The target was large ribosomal subunit protein eL33 from a Candidatus Bathyarchaeota archaeon.

Target sequence: MRQTSNPSLDEAELKKMKVSELRRLAEELGIESPSKKLKAQLITDILQKQKPPEELVKKRVEPKIEKIVGTILNFKTGMHRQEHHHILIGLPNVDNAESASRYIGRRAVWTSKTGKRIVGRIISVHGRNGTLLGRFRRGLPGQALGSNVEIL

Starting minibinder: DRRLRKLYRKMKKFYKEAKSIKDFREMKRLIKKLIDVFSDYEDFVDEEITNEFYSFLRNFYLSDKDNYEYFYKEKKYLIKLLLLIIEYVERLQ

The predicted pose of the binder on its target:
Amino acid sequence: MRQTSNPSLDEAELKKMKVSELRRLAEELGIESPSKKLKAQLITDILQKQKPPEELVKKRVEPKIEKIVGTILNFKTGMHRQEHHHILIGLPNVDNAESASRYIGRRAVWTSKTGKRIVGRIISVHGRNGTLLGRFRRGLPGQALGSNVEIL
Amino acid sequence: DRRLRKLYRKMKKFYKEAKSIKDFREMKRLIKKLIDVFSDYEDFVDEEITNEFYSFLRNFYLSDKDNYEYFYKEKKYLIKLLLLIIEYVERLQ
Repeated sequence: MRQTSNPSLDEAELKKMKVSELRRLAEELGIESPSKKLKAQLITDILQKQKPPEELVKKRVEPKIEKIVGTILNFKTGMHRQEHHHILIGLPNVDNAESASRYIGRRAVWTSKTGKRIVGRIISVHGRNGTLLGRFRRGLPGQALGSNVEIL
Repeated sequence: DRRLRKLYRKMKKFYKEAKSIKDFREMKRLIKKLIDVFSDYEDFVDEEITNEFYSFLRNFYLSDKDNYEYFYKEKKYLIKLLLLIIEYVERLQ
């Protein structure tokens, strides 16, 4: 008789286990082809088998980071024309550096009137009032000033 | 492939430079160069590596730049991040 109260292992405990141990556990849980899976995939599959999908979704759903529309405030210019790669961006309701800092690493996308997209990232905070510094893969044209930018 | 070898060489150069930095000013200069290179090759690294890189940048931004204890902590973190990227790229070659 196998106990119905077998303890569920959390992610930290599973990460401490050897891959061979994880494969054995996956076989006991009925997970397919455990010998062909990486450690990270094994851990994910085991966690799913230990919990009902409905409860996992309801209790542990993290909201997706919603798109935010910001405004191109200015180009952070030096003496070089290439400085149009670095762009100051304002977001609604972001008015201090600490709140702004959580956007570091997010993608920024500027779309021209003709539909051309230029992609960048938030790399830093500028000043104390919540202004973001973005770096774009291409320099933005001057007409981007004052236009919208999507933060993903 | 050729782009991976180029990324590998750049990351090893950054790793050597990181070991010799002496203050936050030098670290900031290295980080700016690293951002430029990482942005050009981001498609080659997986999302976990990318998340570690930007997590480092967020922590670096918030660290107390007037405290040398934080300098050595951030330097250790930068070096570990560079090694992580180097090891990842080695596995792909």

All structures, and all calls on whether a change strengthened, weakened or preserved binding, were computed rather than measured.

Grafting E42Y+Y54K onto the starting design, the first incumbent, loosened its predicted grip on the target. On binder helix 2, E42 had formed salt bridges with target R107 and R121, while Y54 on helix 3 had rested against target G105 and R121. The mutant could not be placed reliably. Removing a negative charge and adding a positive one beside these arginines probably made a poor electrostatic match, though neither substitution was tested alone. Both were discarded.

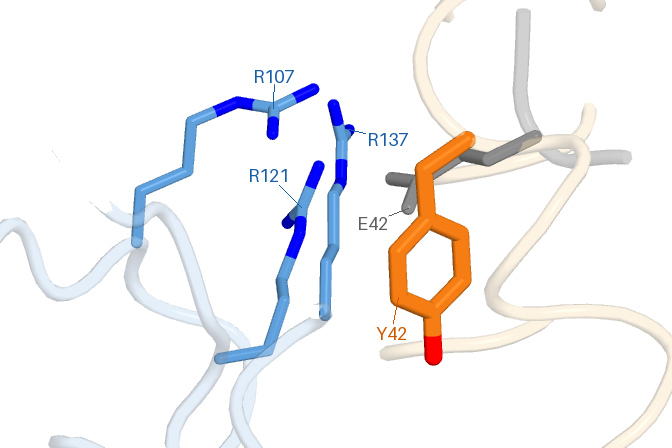
E42Y overlaid on the earlier pose near target R107, R121 and R137, with the old side chain gray, the new one orange and target residues blue. Only one of the repeated predictions is pictured each time, with dashes for its possible hydrogen bonds; the description keeps to bonds found in a majority of the models.

When E48P was evaluated, the mutant was predicted to bind about as strongly as the incumbent. Neither glutamate nor proline at this helix 3 position kept up any contact with the target. The pose shifted, bringing binder S39 against target R135 and binder D43 into a salt bridge with target R137, but these additions brought no clear benefit. The starting design stayed.

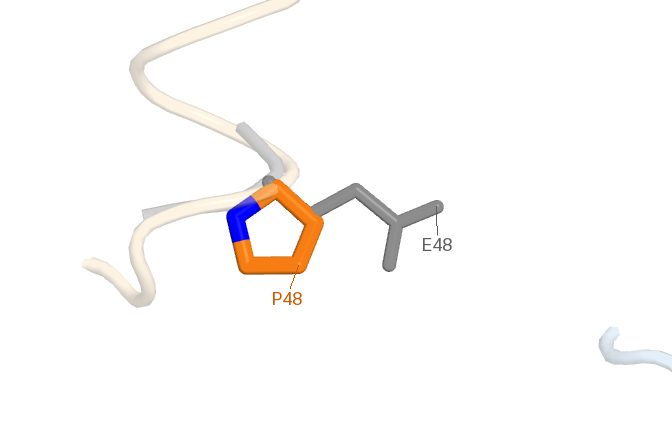
E48P, with the old binder overlaid on the new pose and no target residue near enough to draw.

Per the model, binding after R58V moved downward relative to the incumbent. R58, on binder helix 3, had lain against target R102 and I104 and hydrogen-bonded to the I104 backbone. With valine there, no trustworthy pose emerged. Valine has neither arginine's reach nor a side-chain hydrogen-bond donor, and it is less comfortable in a helix, any of which could explain the loss. Even on an arginine-rich target, a binder arginine apparently earned its place, and R58 was retained.

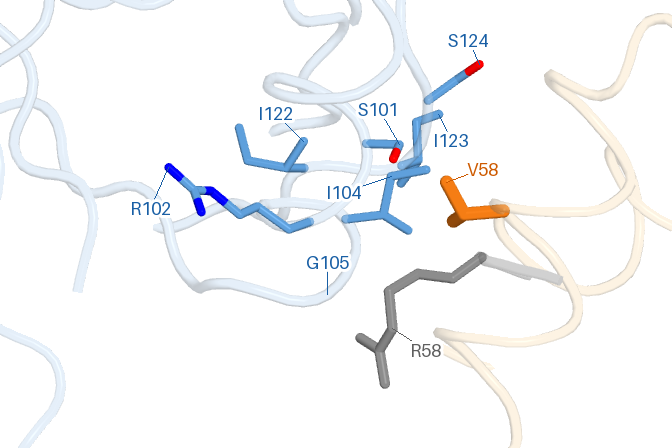
R58V overlaid on the earlier pose, among target residues including S101, R102, I104 and G105.

The predicted affinity for Y54E was essentially unaltered. The tyrosine's packing against target G105 and R121 gave way to a glutamate that both leaned on and formed salt bridges with target R107 and R121, and the binder adopted a different pose. Charge pairing plausibly made up for the missing ring. That fitted the idea that this patch would take an acid more readily than the lysine tried earlier, but the substitution was not kept.

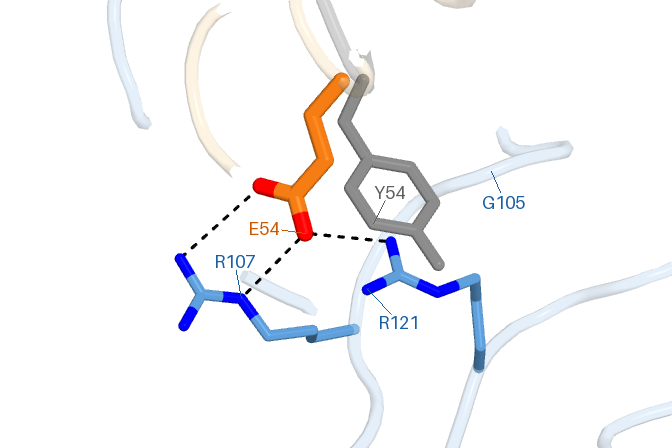
Y54E beside target G105, R107 and R121, with the old binder overlaid on the new pose.

The binder bearing I35A was predicted to engage the target more tightly than the incumbent did. Isoleucine at this helix 2 position had only grazed target I123, whereas the smaller alanine packed against it. As the pose shifted, binder D36 gained a hydrogen bond to target H86, and binder E42 and D43 gained salt bridges to target R137. The likely reading is that the bulky side chain had kept the helix from settling, so trimming it helped the neighbors too. I35A became the incumbent.

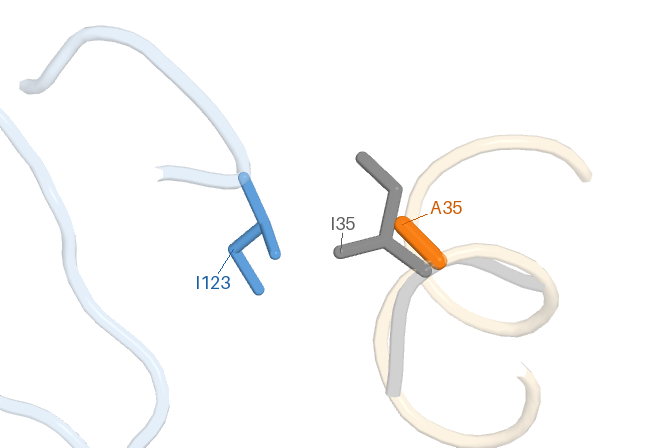
I35A beside target I123, with the old binder superimposed on the new pose.

The computed outcome of D36T+F56H+D64N+K73D was a loss of binding. On binder helix 2, T36 still lay against target R135 but lacked the aspartate's salt bridge to it and the hydrogen bond to target H86. On helix 4, K73 had packed against target L56, and D73 found no lasting partner. Binder positions 56 and 64, on helix 3, had no steady contact before or after, although replacing a phenylalanine could have affected the binder's own packing. The pose also moved, and no single substitution could be blamed. The set was dropped.

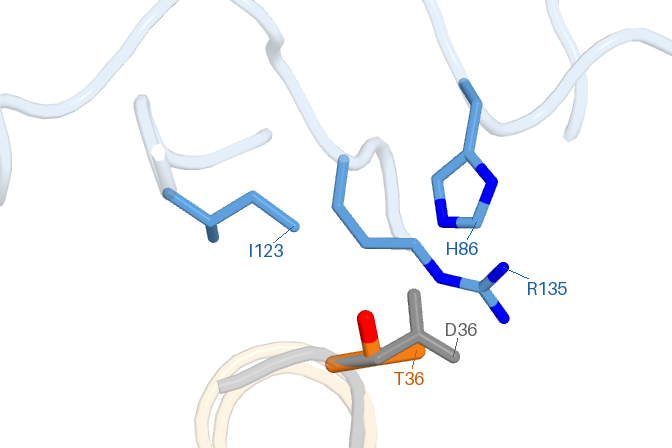
D36T near target H86, I123 and R135, with the old binder overlaid on the new pose.

Grafting S39V+Y54F onto the incumbent improved its modelled grip. S39, on binder helix 2, had only brushed target R135 and R137. In the shifted pose, V39 packed against target R121 and R135, with a backbone hydrogen bond linking it to target R137. Arginine has a hydrocarbon stem beneath its charged tip, which a small nonpolar side chain can cover better than serine can. Binder F54 kept the tyrosine's contacts with target G105 and R121, suggesting that the hydroxyl was dispensable. The new contacts were at position 39, but the gain belonged to the pair, and both joined I35A.

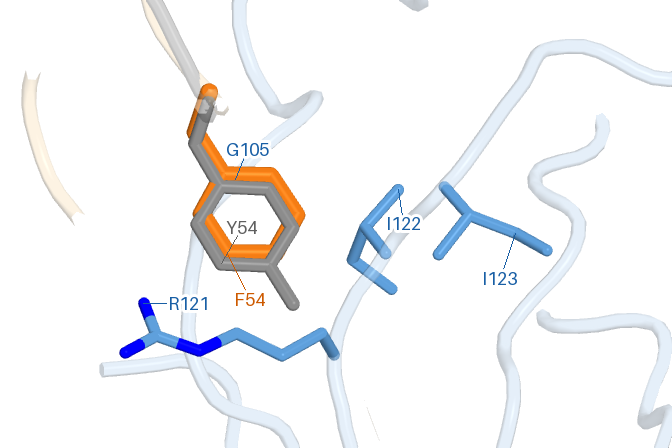
Y54F near target G105, R121, I122 and I123, with the old binder overlaid on the new pose.

Evaluating N51E gave a binder expected to hold on about as strongly as the incumbent. The asparagine, on helix 3, had made only glancing contact with target R60. The glutamate formed no persistent interaction in the shifted pose, despite its complementary charge. Putting an acid near an arginine did not guarantee a salt bridge, and the incumbent stood.

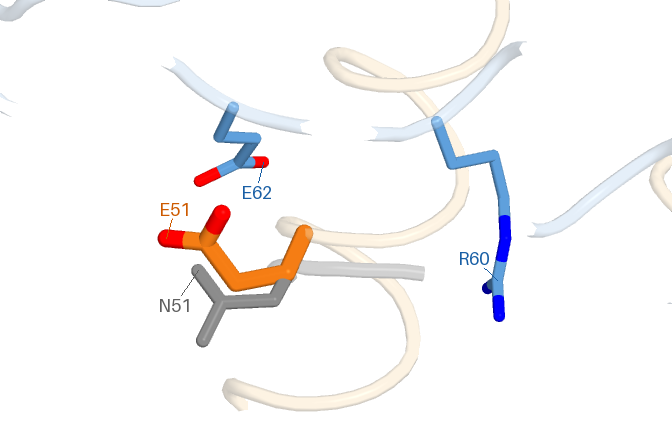
N51E with target R60 and E62.

Per the model, K76R moved binding neither clearly up nor down. The lysine on binder helix 4 had no regular partner on the target, and after a shift in pose the arginine just skimmed target L29. The swap preserved the charge and added only a marginal contact, which probably explains why it mattered so little. It was not carried forward.

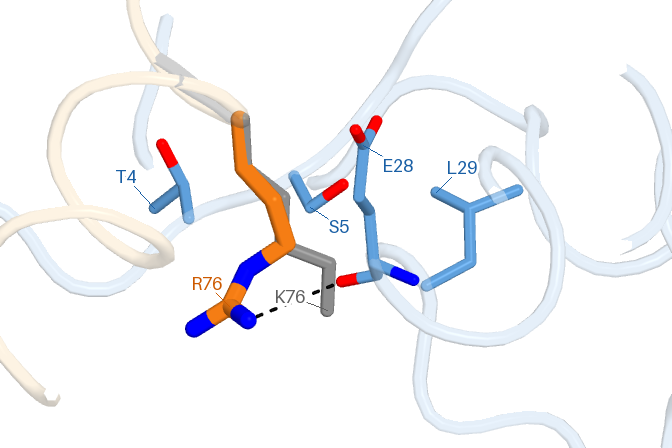
K76R near target T4, S5, E28 and L29, with the old binder superimposed on the new pose.

Predicted affinity for N51E+E52I+L57I+E69T stayed in the incumbent's class. On binder helix 3, I52 gained packing against target L56 that the glutamate had lacked, while I57 kept the leucine's contact with target I104 but lost target I123. E51 gave up the faint touch on target R60, and loop position 69 remained uninvolved. As the pose shifted, binder E42 settled against target R121 and binder L62 left target S101. Gains and losses may simply have cancelled, and the incumbent was unchanged.

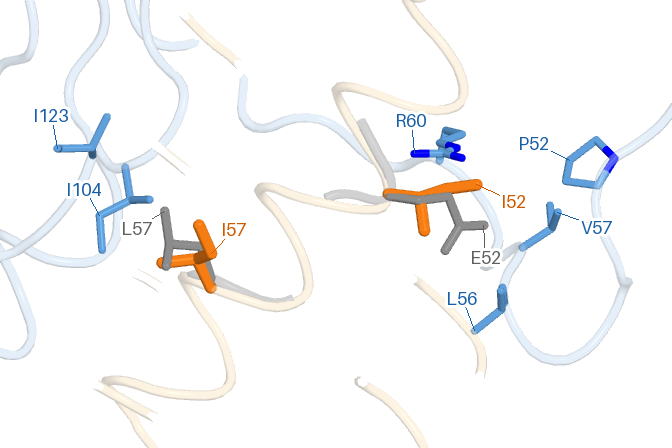
L57I and E52I with target residues including L56, R60, I104 and I123, the old binder overlaid on the new pose.

The binder bearing V39N+E47Q+T50N+E52D was predicted to engage the target far less tightly than the incumbent did, and it had no dependable pose. Of the residues replaced, only V39 had been substantially involved, through target R121, R135 and R137. On helix 3, T50 had barely reached target R121, and E47 and E52 had made no sustained contact. A polar asparagine against the arginine stems was a reasonable suspect. However, the set also removed a negative charge and put asparagine and aspartate, both weak helix formers, into helix 3, so the cause stayed unresolved. None was kept.

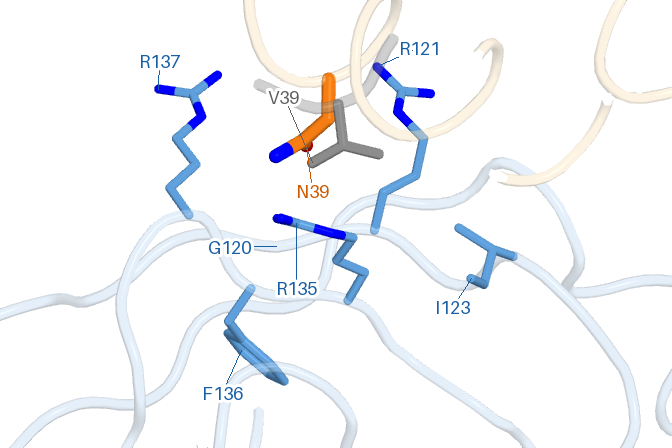
V39N among target residues including R121, I123, R135 and R137.

The outcome of E48D+N59M was a predicted loss of binding. Neither helix 3 position held a steady contact with the target, before or after. The pose shifted and binder R58 lost its packing against target R102, so the effect may have been indirect, but the contacts at the substituted sites did not explain it. The incumbent remained.

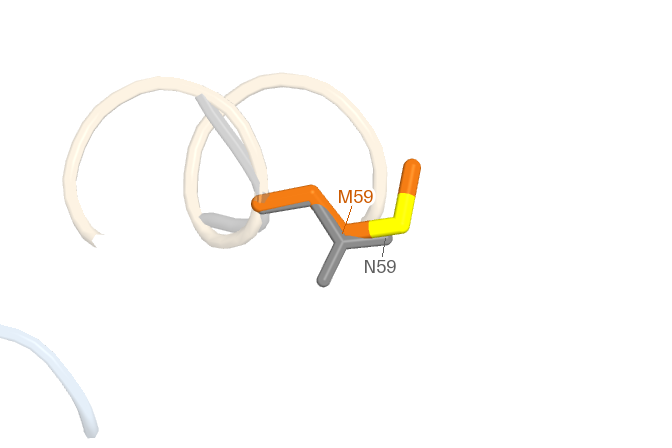
N59M, with the old binder overlaid on the new pose and no target residue within drawing range.

Grafting E52S onto the incumbent left its computed grip about the same. The glutamate on helix 3 had no consistent partner, and the serine made only slight contact with target L56 in a shifted pose. This position seemed to contribute little in that background, and E52 stayed.

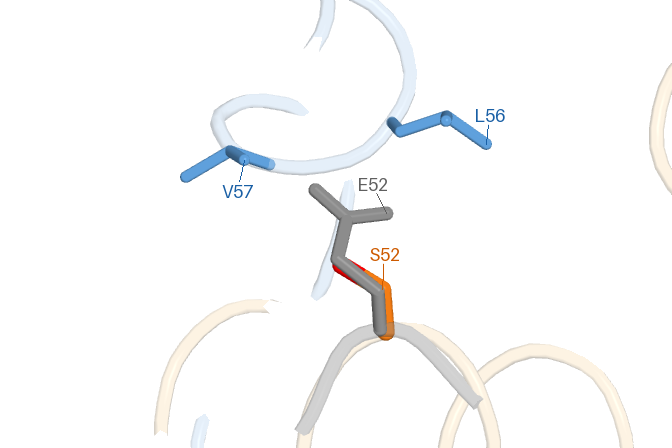
E52S near target L56 and V57, with the old binder superimposed on the new pose.

On evaluation, I31L+D36V+E48P+N51E was predicted to bind more strongly than the incumbent. On binder helix 2, V36 traded the aspartate's hydrogen bond to target H86 and salt bridge to target R135 for packing against R135. Positions 31 and 48 still made no lasting contact. The pose shifted, and E51 now formed a salt bridge with target R121. Elsewhere, binder E47 paired with target R107, binder F54 reached target I123, and binder L62 packed against target R102.

E48P and N51E had each made little difference alone, so either the other substitutions drove the gain or the combination mattered. Perhaps the altered seating brought the helix 3 acids within reach of the arginines. The result also showed that the polar contacts of D36 were not indispensable, a reason not to blame their loss alone for the D36T-containing mutant's result. All four substitutions were carried forward.

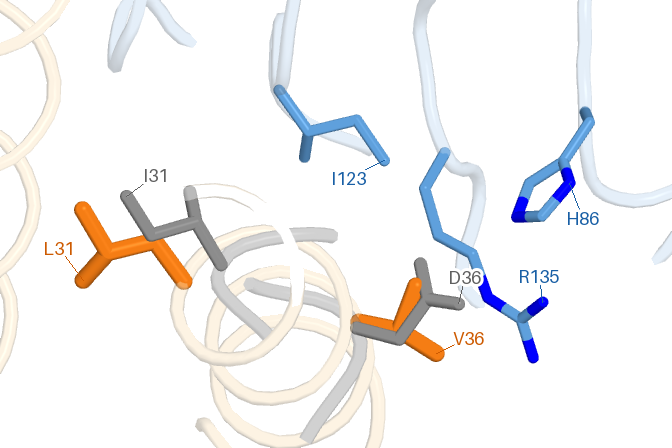
D36V and I31L with target H86, I123 and R135.

Per the model, binding after V36I+E42V+F54G+E69K fell far below the incumbent's, and no convincing placement was found. Binder E42 had formed salt bridges with target R107, R121 and R137, and binder F54 had covered target G105, R121 and I123. Valine could not supply that charge, while glycine removed the ring and may have weakened helix 3. V36I enlarged a side chain lying against target R135, and E69K added positive charge in a loop that had not engaged the target. As with E42Y+Y54K, losing the acid at 42 together with the ring at 54 was the likeliest explanation, though it was not isolated. The mutant was discarded.

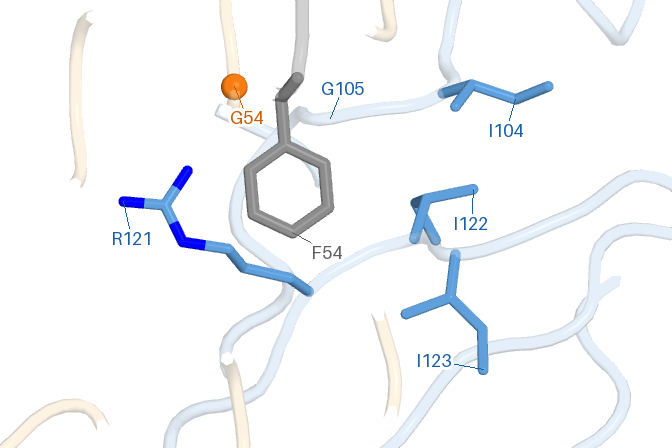
F54G with target I104, G105, R121, I122 and I123.

The best design overall was I31L+I35A+D36V+S39V+E48P+N51E+Y54F, which had a confidently modelled interface and was predicted to bind far better than the start.

Its sequence: DRRLRKLYRKMKKFYKEAKSIKDFREMKRLLKKLAVVFVDYEDFVDEPITEEFFSFLRNFYLSDKDNYEYFYKEKKYLIKLLLLIIEYVERLQ

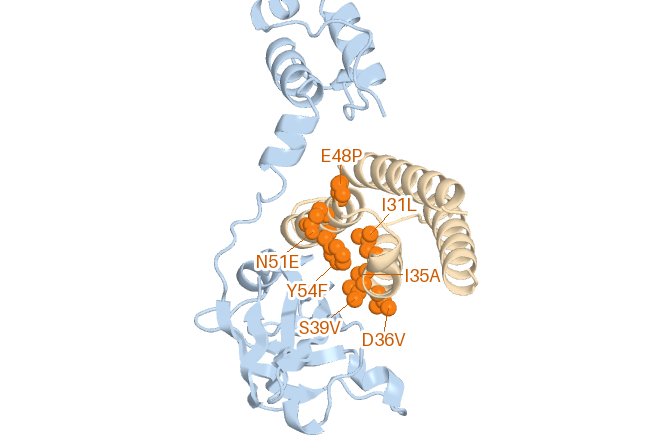
The whole final complex, with the target pale blue, the binder pale orange and side chains that differ from the start as orange spheres.

For this target, the predictions favored a binder that used helices 2 and 3 to meet the target's arginines with both acids and nonpolar packing. The central acid was binder E42, paired with target R107, R121 and R137. Binder D40, E47, E51 and E52 paired with target R135, R107, R121 and R60 respectively, although their individual worth was not established. On helix 2, the favored side chains were a small alanine at 35 against target I123, the only substitution that helped when tested alone, and compact valines at 36 and 39 against target R135.

On helix 3, the predictions favored an aromatic ring at 54 over target G105, R121 and I123, with glutamate tolerated there in a different pose. They also favored arginine at 58, reaching the backbone of target I104, with hydrophobic L57, Y61 and L62 covering the patch formed by target S101, R102 and I104. The things to avoid were bulk at binder position 35, a short nonpolar residue at 58 and, judging only from combined substitutions, asparagine at 39 or loss of the acid at 42 alongside lysine or glycine at 54.